The target was the Inhibitor I9 domain of the subtilisin-like serine protease EN45_076310 from Penicillium chrysogenum.

Target sequence: SYIVVMNDGVSTAQFETHRNWAANVHARTRSLKGGESGPGKHFDINGMKGYSASFDDRTVKDIASDPTVKYVEPDMVVN

Starting nanobody, numbered sequentially along the chain: QVQLQESGGGLVQAGGSLRLSCTASGRTSSLRTMGWFRQAPGKDREFVAAIVLSNGVTDNAGSVKGRFTISRDNAKNTVYLQMNSLKPEDTAVYYCAALKAKILRAEPLFDYWGQGTQVTVSS

Predicted structure:
């Protein structure tokens, strides 16, 4: 799984729009196994907005291309 | 269609410093992340540092945090790894890697790799 971190200044509405879009991108890959299907839990820590997600490699590259995304990194689990 | 060329490796005494460079050529306009991995003899290749080219966000492996600094010069399509306070454990082949997405650290996702440059730290 991955952590997606949004750009500084992204509004709550823009963040929600991004997560909905990401869920639609994920649904097209048919990756529906397990507890987290696409965007999962999200956070806002001192203005830093982000979410965890289960995406395949192609999907995560598409998500990371969104202009509102600052960066993506693997969830801290070792490969 | 992207080629990566490392330079700056060599032999250095413990406590010393080196600066590695990696220059990208070819269809570089699509690159979003560049970084460094290393492989010591008998070990798996491991992440060292990476930088998102558009916004300068960096990430460093814990083992090099505070000692290595990654930086970029976008006009030259080049990233640098400044390695300070070198230890014999830093001895490895250092590989430059690049990716068309703003993803840090995830080695299997990196699309482009250099040939590697040897860094040897003697005690």
């Amino acid at each position: 799984s991955y952590i997606v971190v949004m750009n500084d200044g992204v509004s709550t509405a823009q963040f929600e729009t991004h997560r909905n879009w990401a869920a639609n991108v994920h649904a097209r890959t048919r990756s529906l196994k397990g507890g987290e299907s696409g965007p999962g839990k999200h956070f806002d820590i001192n203005g830093m907005k982000g979410y965890s997600a289960s995406f395949d490699d192609r999907t995560v590259k598409d998500i990371a291309s969104d202009p509102t995304v600052k960066y993506v990194e693997p969830d801290m689990v070792v490969n | 269609q992207v080629q990566l060329q490392e330079s700056g490796g060599g032999l250095v005494q413990a406590g010393g410093s080196l600066r590695l460079s990696c220059t990208a050529s070819g269809r570089t306009s699509s690159l979003r992340t560049m970084g460094w991995f290393r492989q010591a003899p008998g070990k798996d290749r491991e992440f060292v540092a990476a930088i998102v080219l558009s916004n300068g966000v960096t990430d460093n492996a814990g083992s090099v945090k505070g000692r290595f600094t990654i930086s970029r010069d976008n006009a030259k399509n080049t990233v640098y790894l400044q390695m300070n306070s070198l230890k014999p454990e830093d001895t490895a082949v250092y590989y430059c890697a690049a990716l068309k997405a703003k993803i840090l650290r995830a080695e299997p996702l990196f699309d482009y790799w250099g040939q590697g440059t040897q860094v040897t730290v003697s005690s």

No binding was measured for this account, and every structure and effect described is a prediction.

## Mutant 1

A101L + L109N + D111Y was predicted to be very harmful. In the starting design, all these CDR3 positions met target Lys61: Ala101 packed against it, Asp111 formed a salt bridge, and the Leu109 backbone accepted a hydrogen bond. Leu109 also lay against target Tyr2 and Asp57. The mutant could not be placed reliably, perhaps because it gave up a complementary charge and a nonpolar contact together.

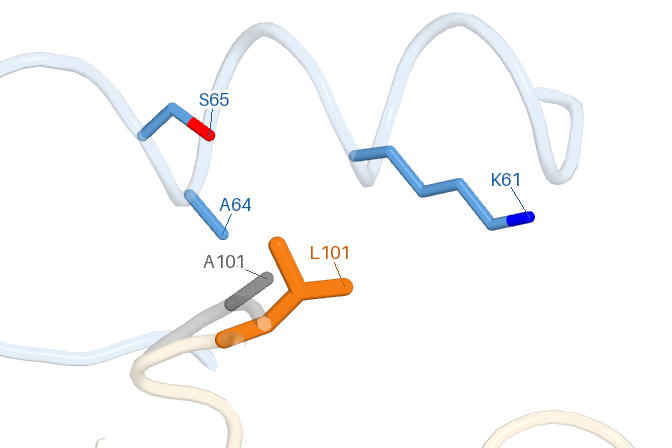
A101L near target Lys61, Ala64 and Ser65, with the old side chain in gray, the new one in orange and target residues in blue. Each close-up shows one of several predicted models, with close polar atoms joined by dashes; only those that persist from model to model count as bonds in the text.

## Mutant 2

The predicted effect of D59R + K102L + A106L was strongly negative, and no dependable binding mode emerged. Arg59 in CDR2 should have relieved the repulsion between Asp59 and target Glu73. In CDR3, however, leucine lacked the amino group with which Lys102 could donate hydrogen bonds to the backbone of target Asp66 and Val69. Leu106 also added bulk where alanine had fitted against target Pro74.

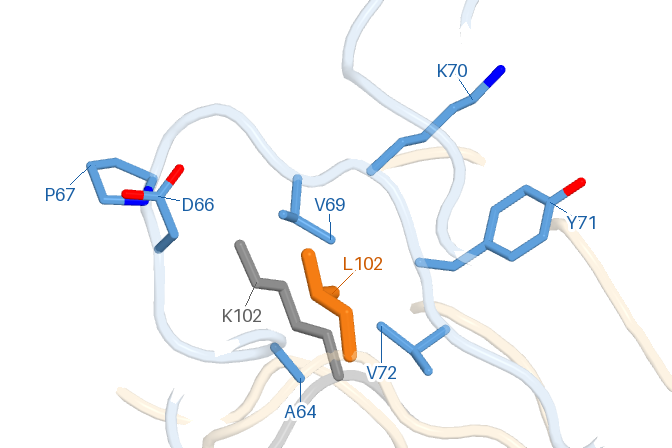
K102L beside target Ala64, Asp66, Pro67 and Val69 to Val72.

## Mutant 3

R32N + D59T + F110Y improved predicted binding and became the working design. Neutral Thr59 removed the negative charge near target Glu73, and binder Arg105 gained a salt bridge to that glutamate. Position 32 in CDR1 and position 110 in CDR3 made no persistent target contact before or after. Relief of repulsion was therefore a plausible explanation, although D59T was not tested alone.

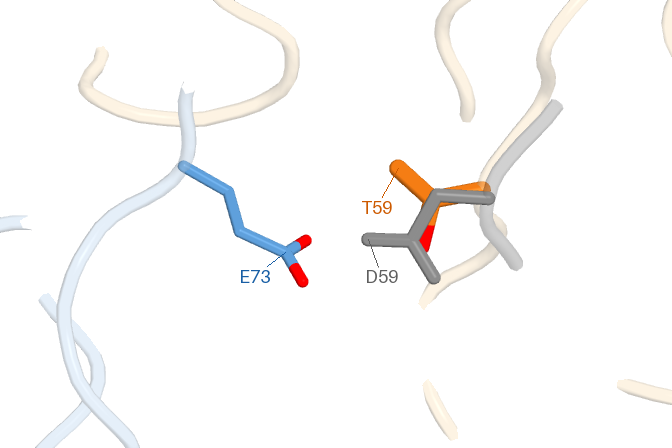
D59T next to target Glu73.

## Mutant 4

A106N + D111T was far inferior to the working design by the score. Binder Asn106 formed a hydrogen bond to target Tyr2 in place of the alanine's packing on Pro74. Meanwhile, Thr111 lost the salt bridge to target Lys61, and the backbone bond from binder Leu109 to that lysine disappeared. The new polar contact apparently did not make up for these losses.

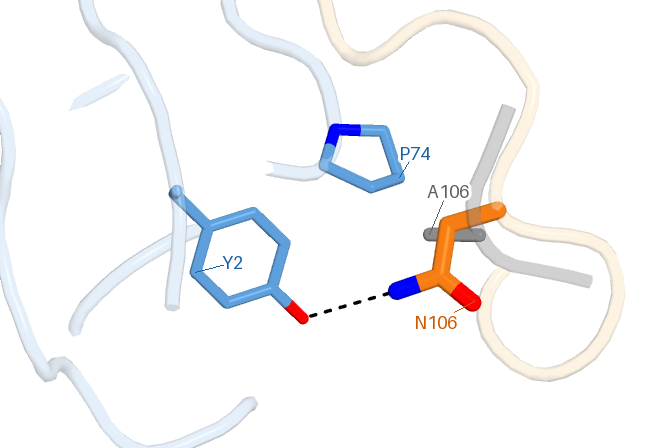
A106N with target Tyr2 and Pro74.

## Mutant 5

N55S + L109F was expected to reduce affinity greatly, and its position on the target was uncertain. Asn55 in CDR2 had hydrogen-bonded to the backbone of target Lys70, which the shorter serine may not have reached. At binder position 109, a rigid aromatic ring may have fitted less well than leucine among target Tyr2, Asp57 and Lys61.

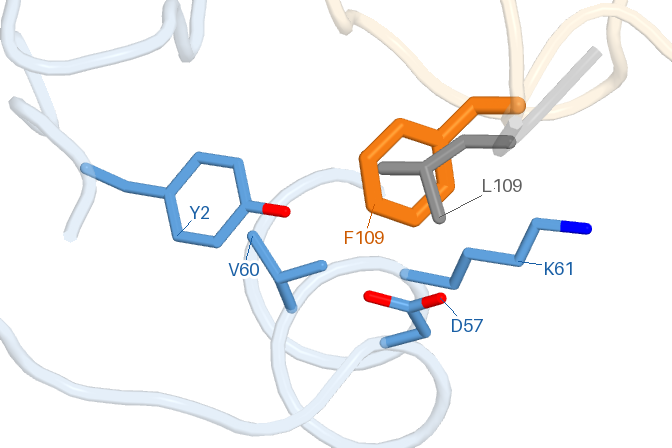
L109F among target Tyr2, Asp57, Val60 and Lys61.

## Mutant 6

Predicted binding was sharply reduced by L99G + K100N, which yielded no convincing complex. The contacts did not explain this, since binder Leu99 had no regular partner on the target and Lys100 only grazed target Ser65. These residues may have supported the shape of CDR3, which a flexible glycine could have loosened.

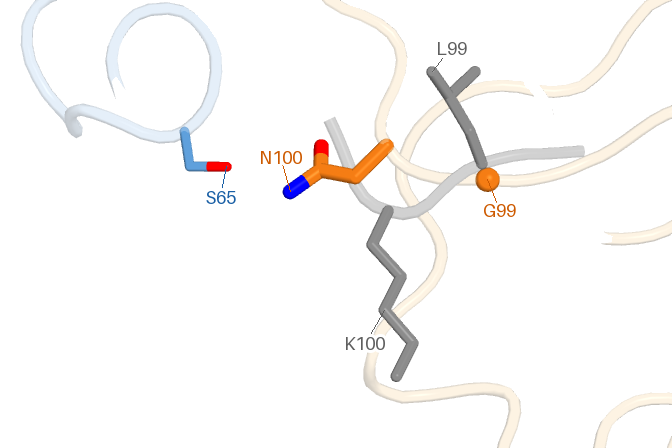
L99G + K100N near target Ser65, with the mutant laid onto the earlier design's pose.

## Mutant 7

For K102T + I103R, the predicted effect was severely negative, with no trustworthy placement. Binder Lys102 had touched target Ser65, bonded to the backbone of Asp66 and Val69, and paired main chain to main chain with Val72. Threonine was probably too short to reproduce its side-chain bonds. Binder Ile103 had packed on target Val60, Lys61 and Ala64, so arginine brought a positive charge to a largely nonpolar patch beside a lysine.

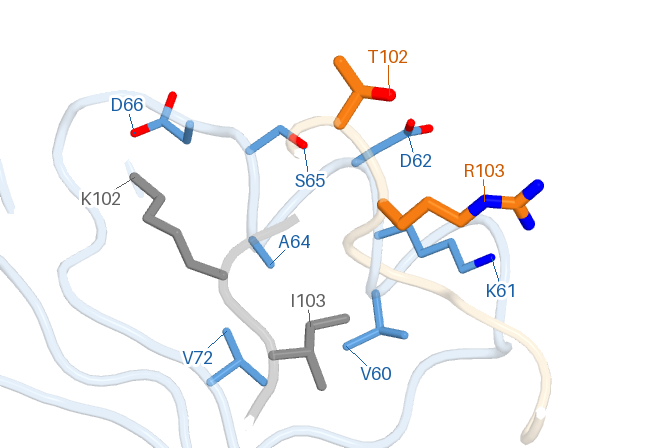
K102T + I103R laid onto the earlier design's pose, with target Val60, Lys61, Asp62, Ala64 to Asp66 and Val72.

## Mutant 8

K102N + L104V was also predicted to be highly harmful, leaving the binding mode unresolved. Asparagine could still donate hydrogen bonds from binder position 102, but lacked the reach and charge of lysine. Valine shortened the side chain of binder Leu104, which had rested on target Tyr71 while its backbone paired with Val72. This mutant alone could not separate the effects.

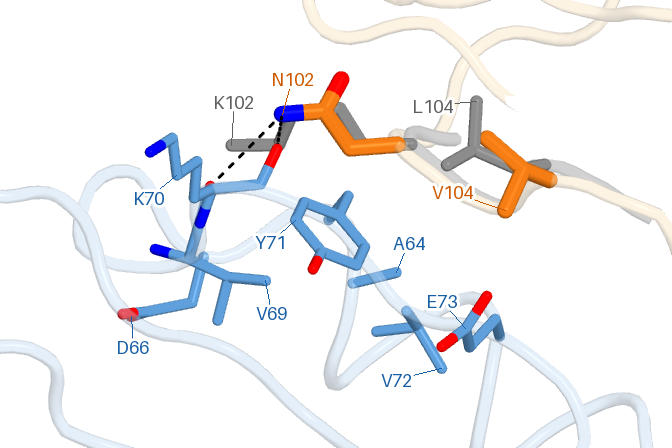
K102N + L104V alongside target Ala64, Asp66 and Val69 to Glu73.

## Mutant 9

V57L + L104V left predicted binding essentially unchanged and was not carried forward. Binder Val104 kept the backbone bond to target Val72 and packed on Glu73 instead of Tyr71. In CDR2, Leu57 retained the valine's contact with target Tyr71 but not with Lys70. Valine suits extended backbones, which may explain its tolerance at 104. Unless Leu57 was compensating, this pointed to K102N as the main liability in the preceding mutant.

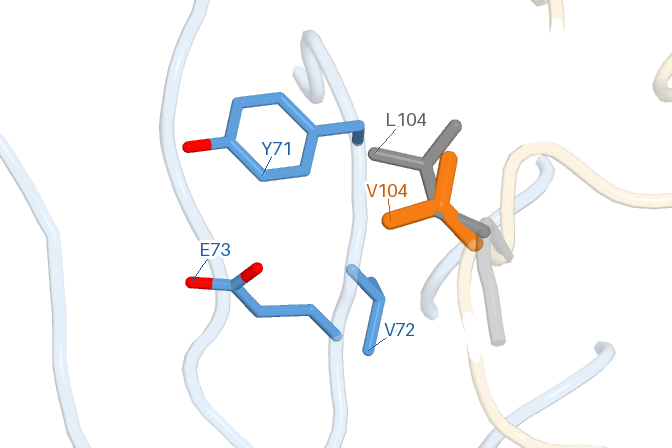
L104V beside target Tyr71, Val72 and Glu73.

## Mutant 10

By the score, V52T + L109V was inferior to the working design. Binder Val109 still met target Asp57 and Lys61 and kept its backbone hydrogen bond, but no longer reached Tyr2. In CDR2, the more polar Thr52 lost the faint contact that valine had made with target Lys70 and Tyr71. Reduced packing at either site could have accounted for the decline.

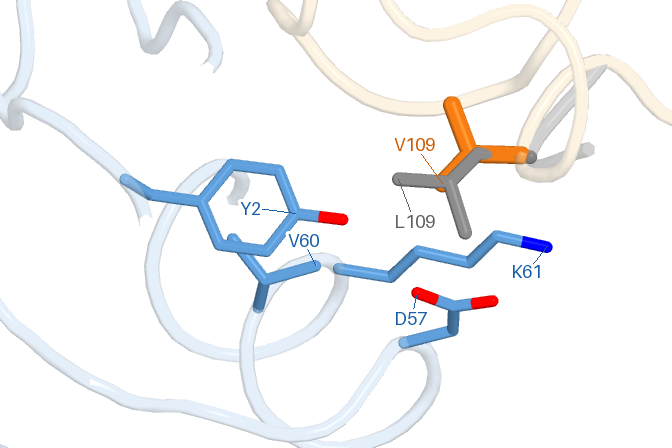
L109V with target Tyr2, Asp57, Val60 and Lys61.

## Mutant 11

A101D + R105G was expected to enhance affinity, and the working design took up both mutations. Binder Asp101 packed on target Lys61 but lost the alanine's contact with Ala64. Gly105 gave up the arginine's salt bridge to target Glu73 and only brushed Pro74, while binder Leu109 lost its backbone bond to Lys61. These losses did not explain a gain. An acid near Lys61 may have been favorable even without a salt bridge, or glycine may have eased the loop's conformation.

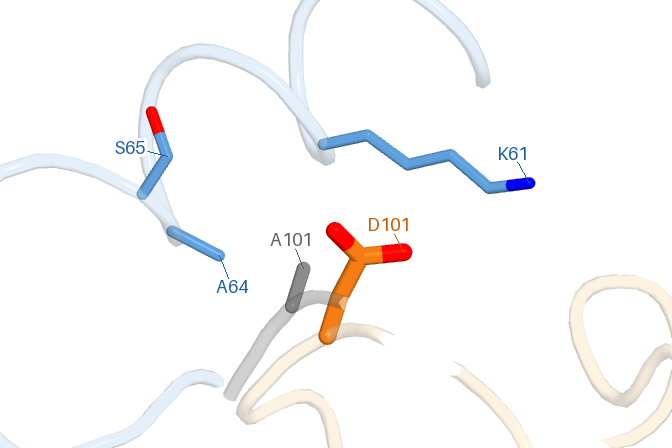
A101D near target Lys61, Ala64 and Ser65.

## Mutant 12

K102H + G105D + L109Q brought a large reduction in predicted binding and could not be positioned with confidence. Histidine was unlikely to match binder Lys102, which in the working design bonded to the backbone of target Ala64 as well as Asp66 and Val69. Asp105 introduced a negative charge in the vicinity of target Glu73, and Gln109 made a packing side chain polar. Any of these could have contributed.

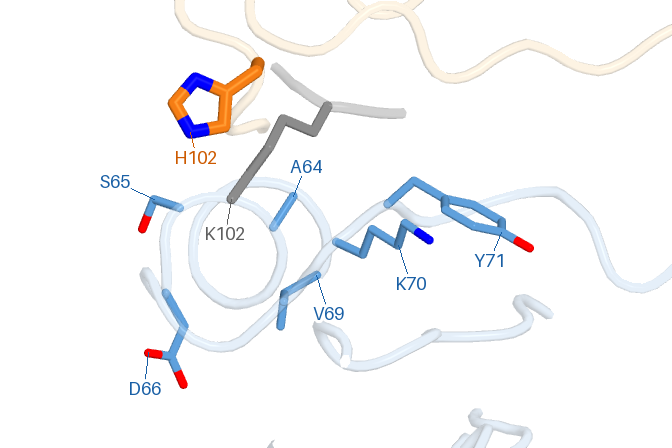
K102H laid onto the earlier design's pose, with target Ala64 to Asp66 and Val69 to Tyr71.

## Mutant 13

V57G + P108H was predicted to be helpful and became the working design. In CDR3, Pro108 had made no lasting target contact, whereas His108 packed against target Asp57 and hydrogen-bonded to it, a natural pairing of imidazole and carboxylate. Binder Gly57 kept only a light touch on target Lys70 and Tyr71, and binder Leu109 lost contact with Tyr2. The histidine was the likelier source of the gain, though it was not isolated.

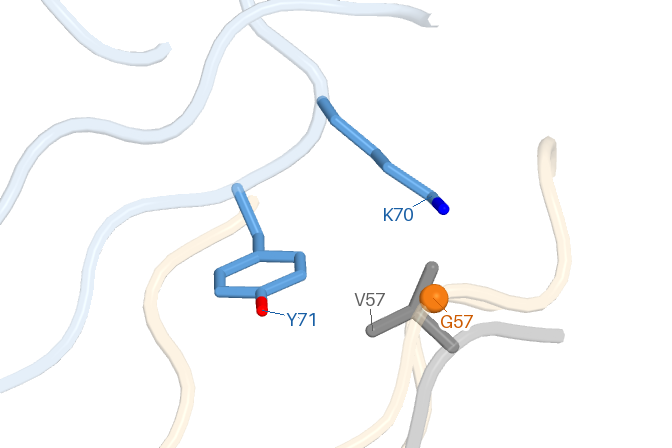
V57G next to target Lys70 and Tyr71.

## Mutant 14

G57Y + D101E + L109M was predicted to be harmless but offered no advantage, so it was not retained. Binder Tyr57 packed on target Lys70 and Tyr71 and hydrogen-bonded to the latter. The longer Glu101 added contact with target Ala64, and Met109 reached Lys61 as well as Asp57. Binder Asp111 also regained its salt bridge to Lys61. The added contacts may have been offset by the cost of ordering larger, more mobile side chains.

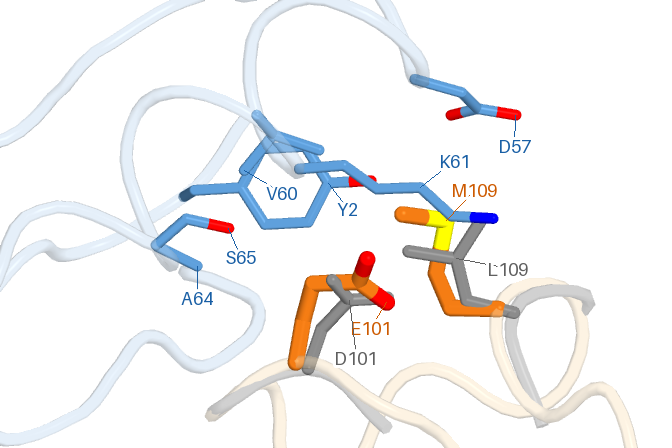
D101E + L109M with target Tyr2, Asp57, Val60, Lys61, Ala64 and Ser65.

## Mutant 15

The predicted effect of N55Q + G105K + A106H was strongly negative, and no reliable complex was obtained. Glutamine preserved the amide of binder Asn55, but its extra length may have misaligned the bond to the target Lys70 backbone. Binder Gly105 and Ala106 had only skimmed target Pro74, the alanine also skimming Tyr2. Their larger replacements may have crowded or reshaped this part of CDR3.

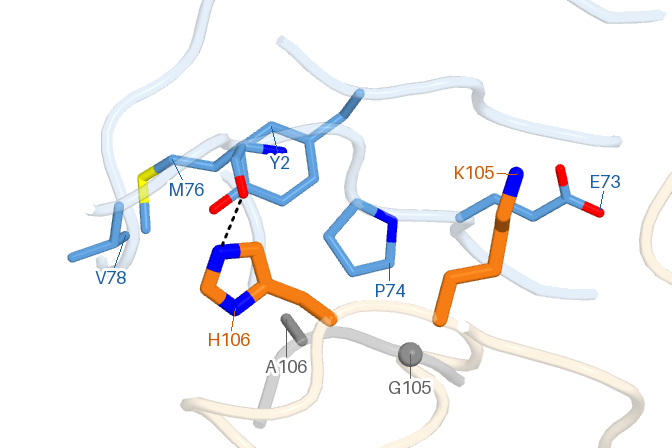
G105K + A106H near target Tyr2, Glu73, Pro74, Met76 and Val78.

## Mutant 16

G57K + L109Y was expected to reduce affinity substantially. The contacts gave little sign of this: binder Tyr109 hydrogen-bonded to target Tyr2 and Asp57 and packed on these, Val60 and Lys61, where leucine had met only Asp57. Binder Lys57 packed on target Tyr71. Its charge may have been unwelcome near target Lys70, or the aromatic ring at 109 may have strained the loop, as was possible with phenylalanine.

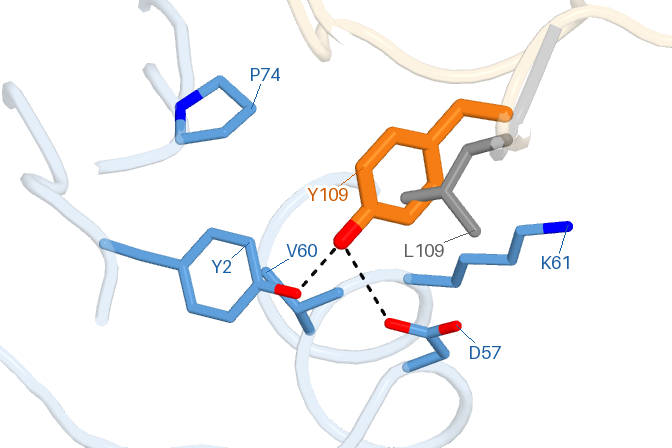
L109Y among target Tyr2, Asp57, Val60, Lys61 and Pro74.

## Mutant 17

T59I + I103Q was much inferior by the score and had no well-defined placement. In the working design, binder Thr59 had come to hydrogen-bond with target Glu73, which isoleucine could not do. Glutamine at binder position 103 put a polar amide against target Val60, Lys61 and Ala64. Each site thus appeared to receive the opposite of the chemistry that suited it.

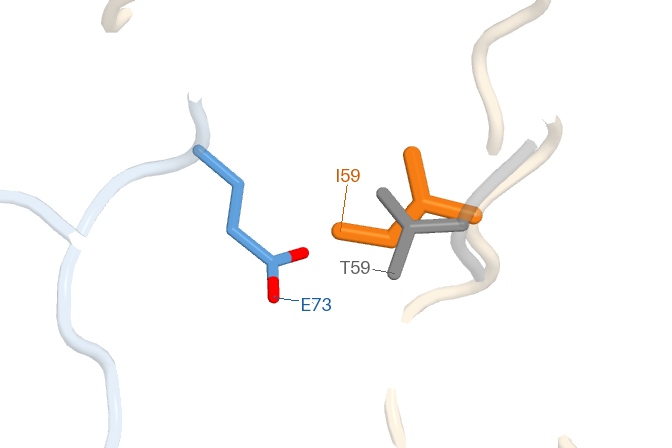
T59I beside target Glu73, with the mutant laid onto the earlier design's pose.

## The final design and the target's preferences

Mutant 13 was the best design overall, carrying R32N + V57G + D59T + A101D + R105G + P108H + F110Y. It was far superior to the starting design by the score, and its interface was predicted with confidence.

Final sequence: QVQLQESGGGLVQAGGSLRLSCTASGRTSSLNTMGWFRQAPGKDREFVAAIVLSNGGTTNAGSVKGRFTISRDNAKNTVYLQMNSLKPEDTAVYYCAALKDKILGAEHLYDYWGQGTQVTVSS

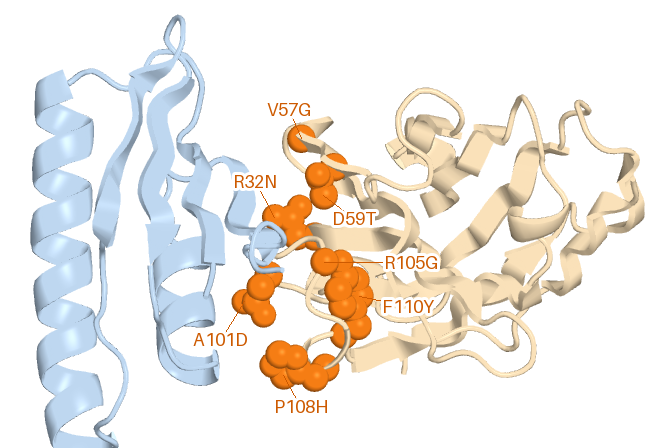
The final complex, with the target in pale blue, the binder in pale orange and side chains that differ from the start as orange spheres.

The predictions favored an interface centered on binder residues 102 to 104, with the backbone of 102 and 104 paired to target Val72. Position 102 appeared to need the long, positive lysine to reach the target backbone at Asp66 and Val69, and position 103 a hydrophobic side chain against Val60, Lys61 and Ala64. Every mutant altering either fared much worse, although each carried other mutations. Leucine or valine appeared acceptable at 104.

Around this core, the predictions favored binder Asn55 for the target Lys70 backbone, a neutral hydrogen-bond donor such as Thr59 for Glu73, an acid at 101 near Lys61, and His108 for target Asp57. Binder positions 105 and 106 did best when small, and 109 with leucine or methionine, while 57 accepted neutral residues of varied size.

The predictions argued against acids near target Glu73, polar residues at binder position 103, aromatic or polar residues at 109, and disturbing Leu99 and Lys100 together. Additional contacts alone were no assurance of better predicted binding.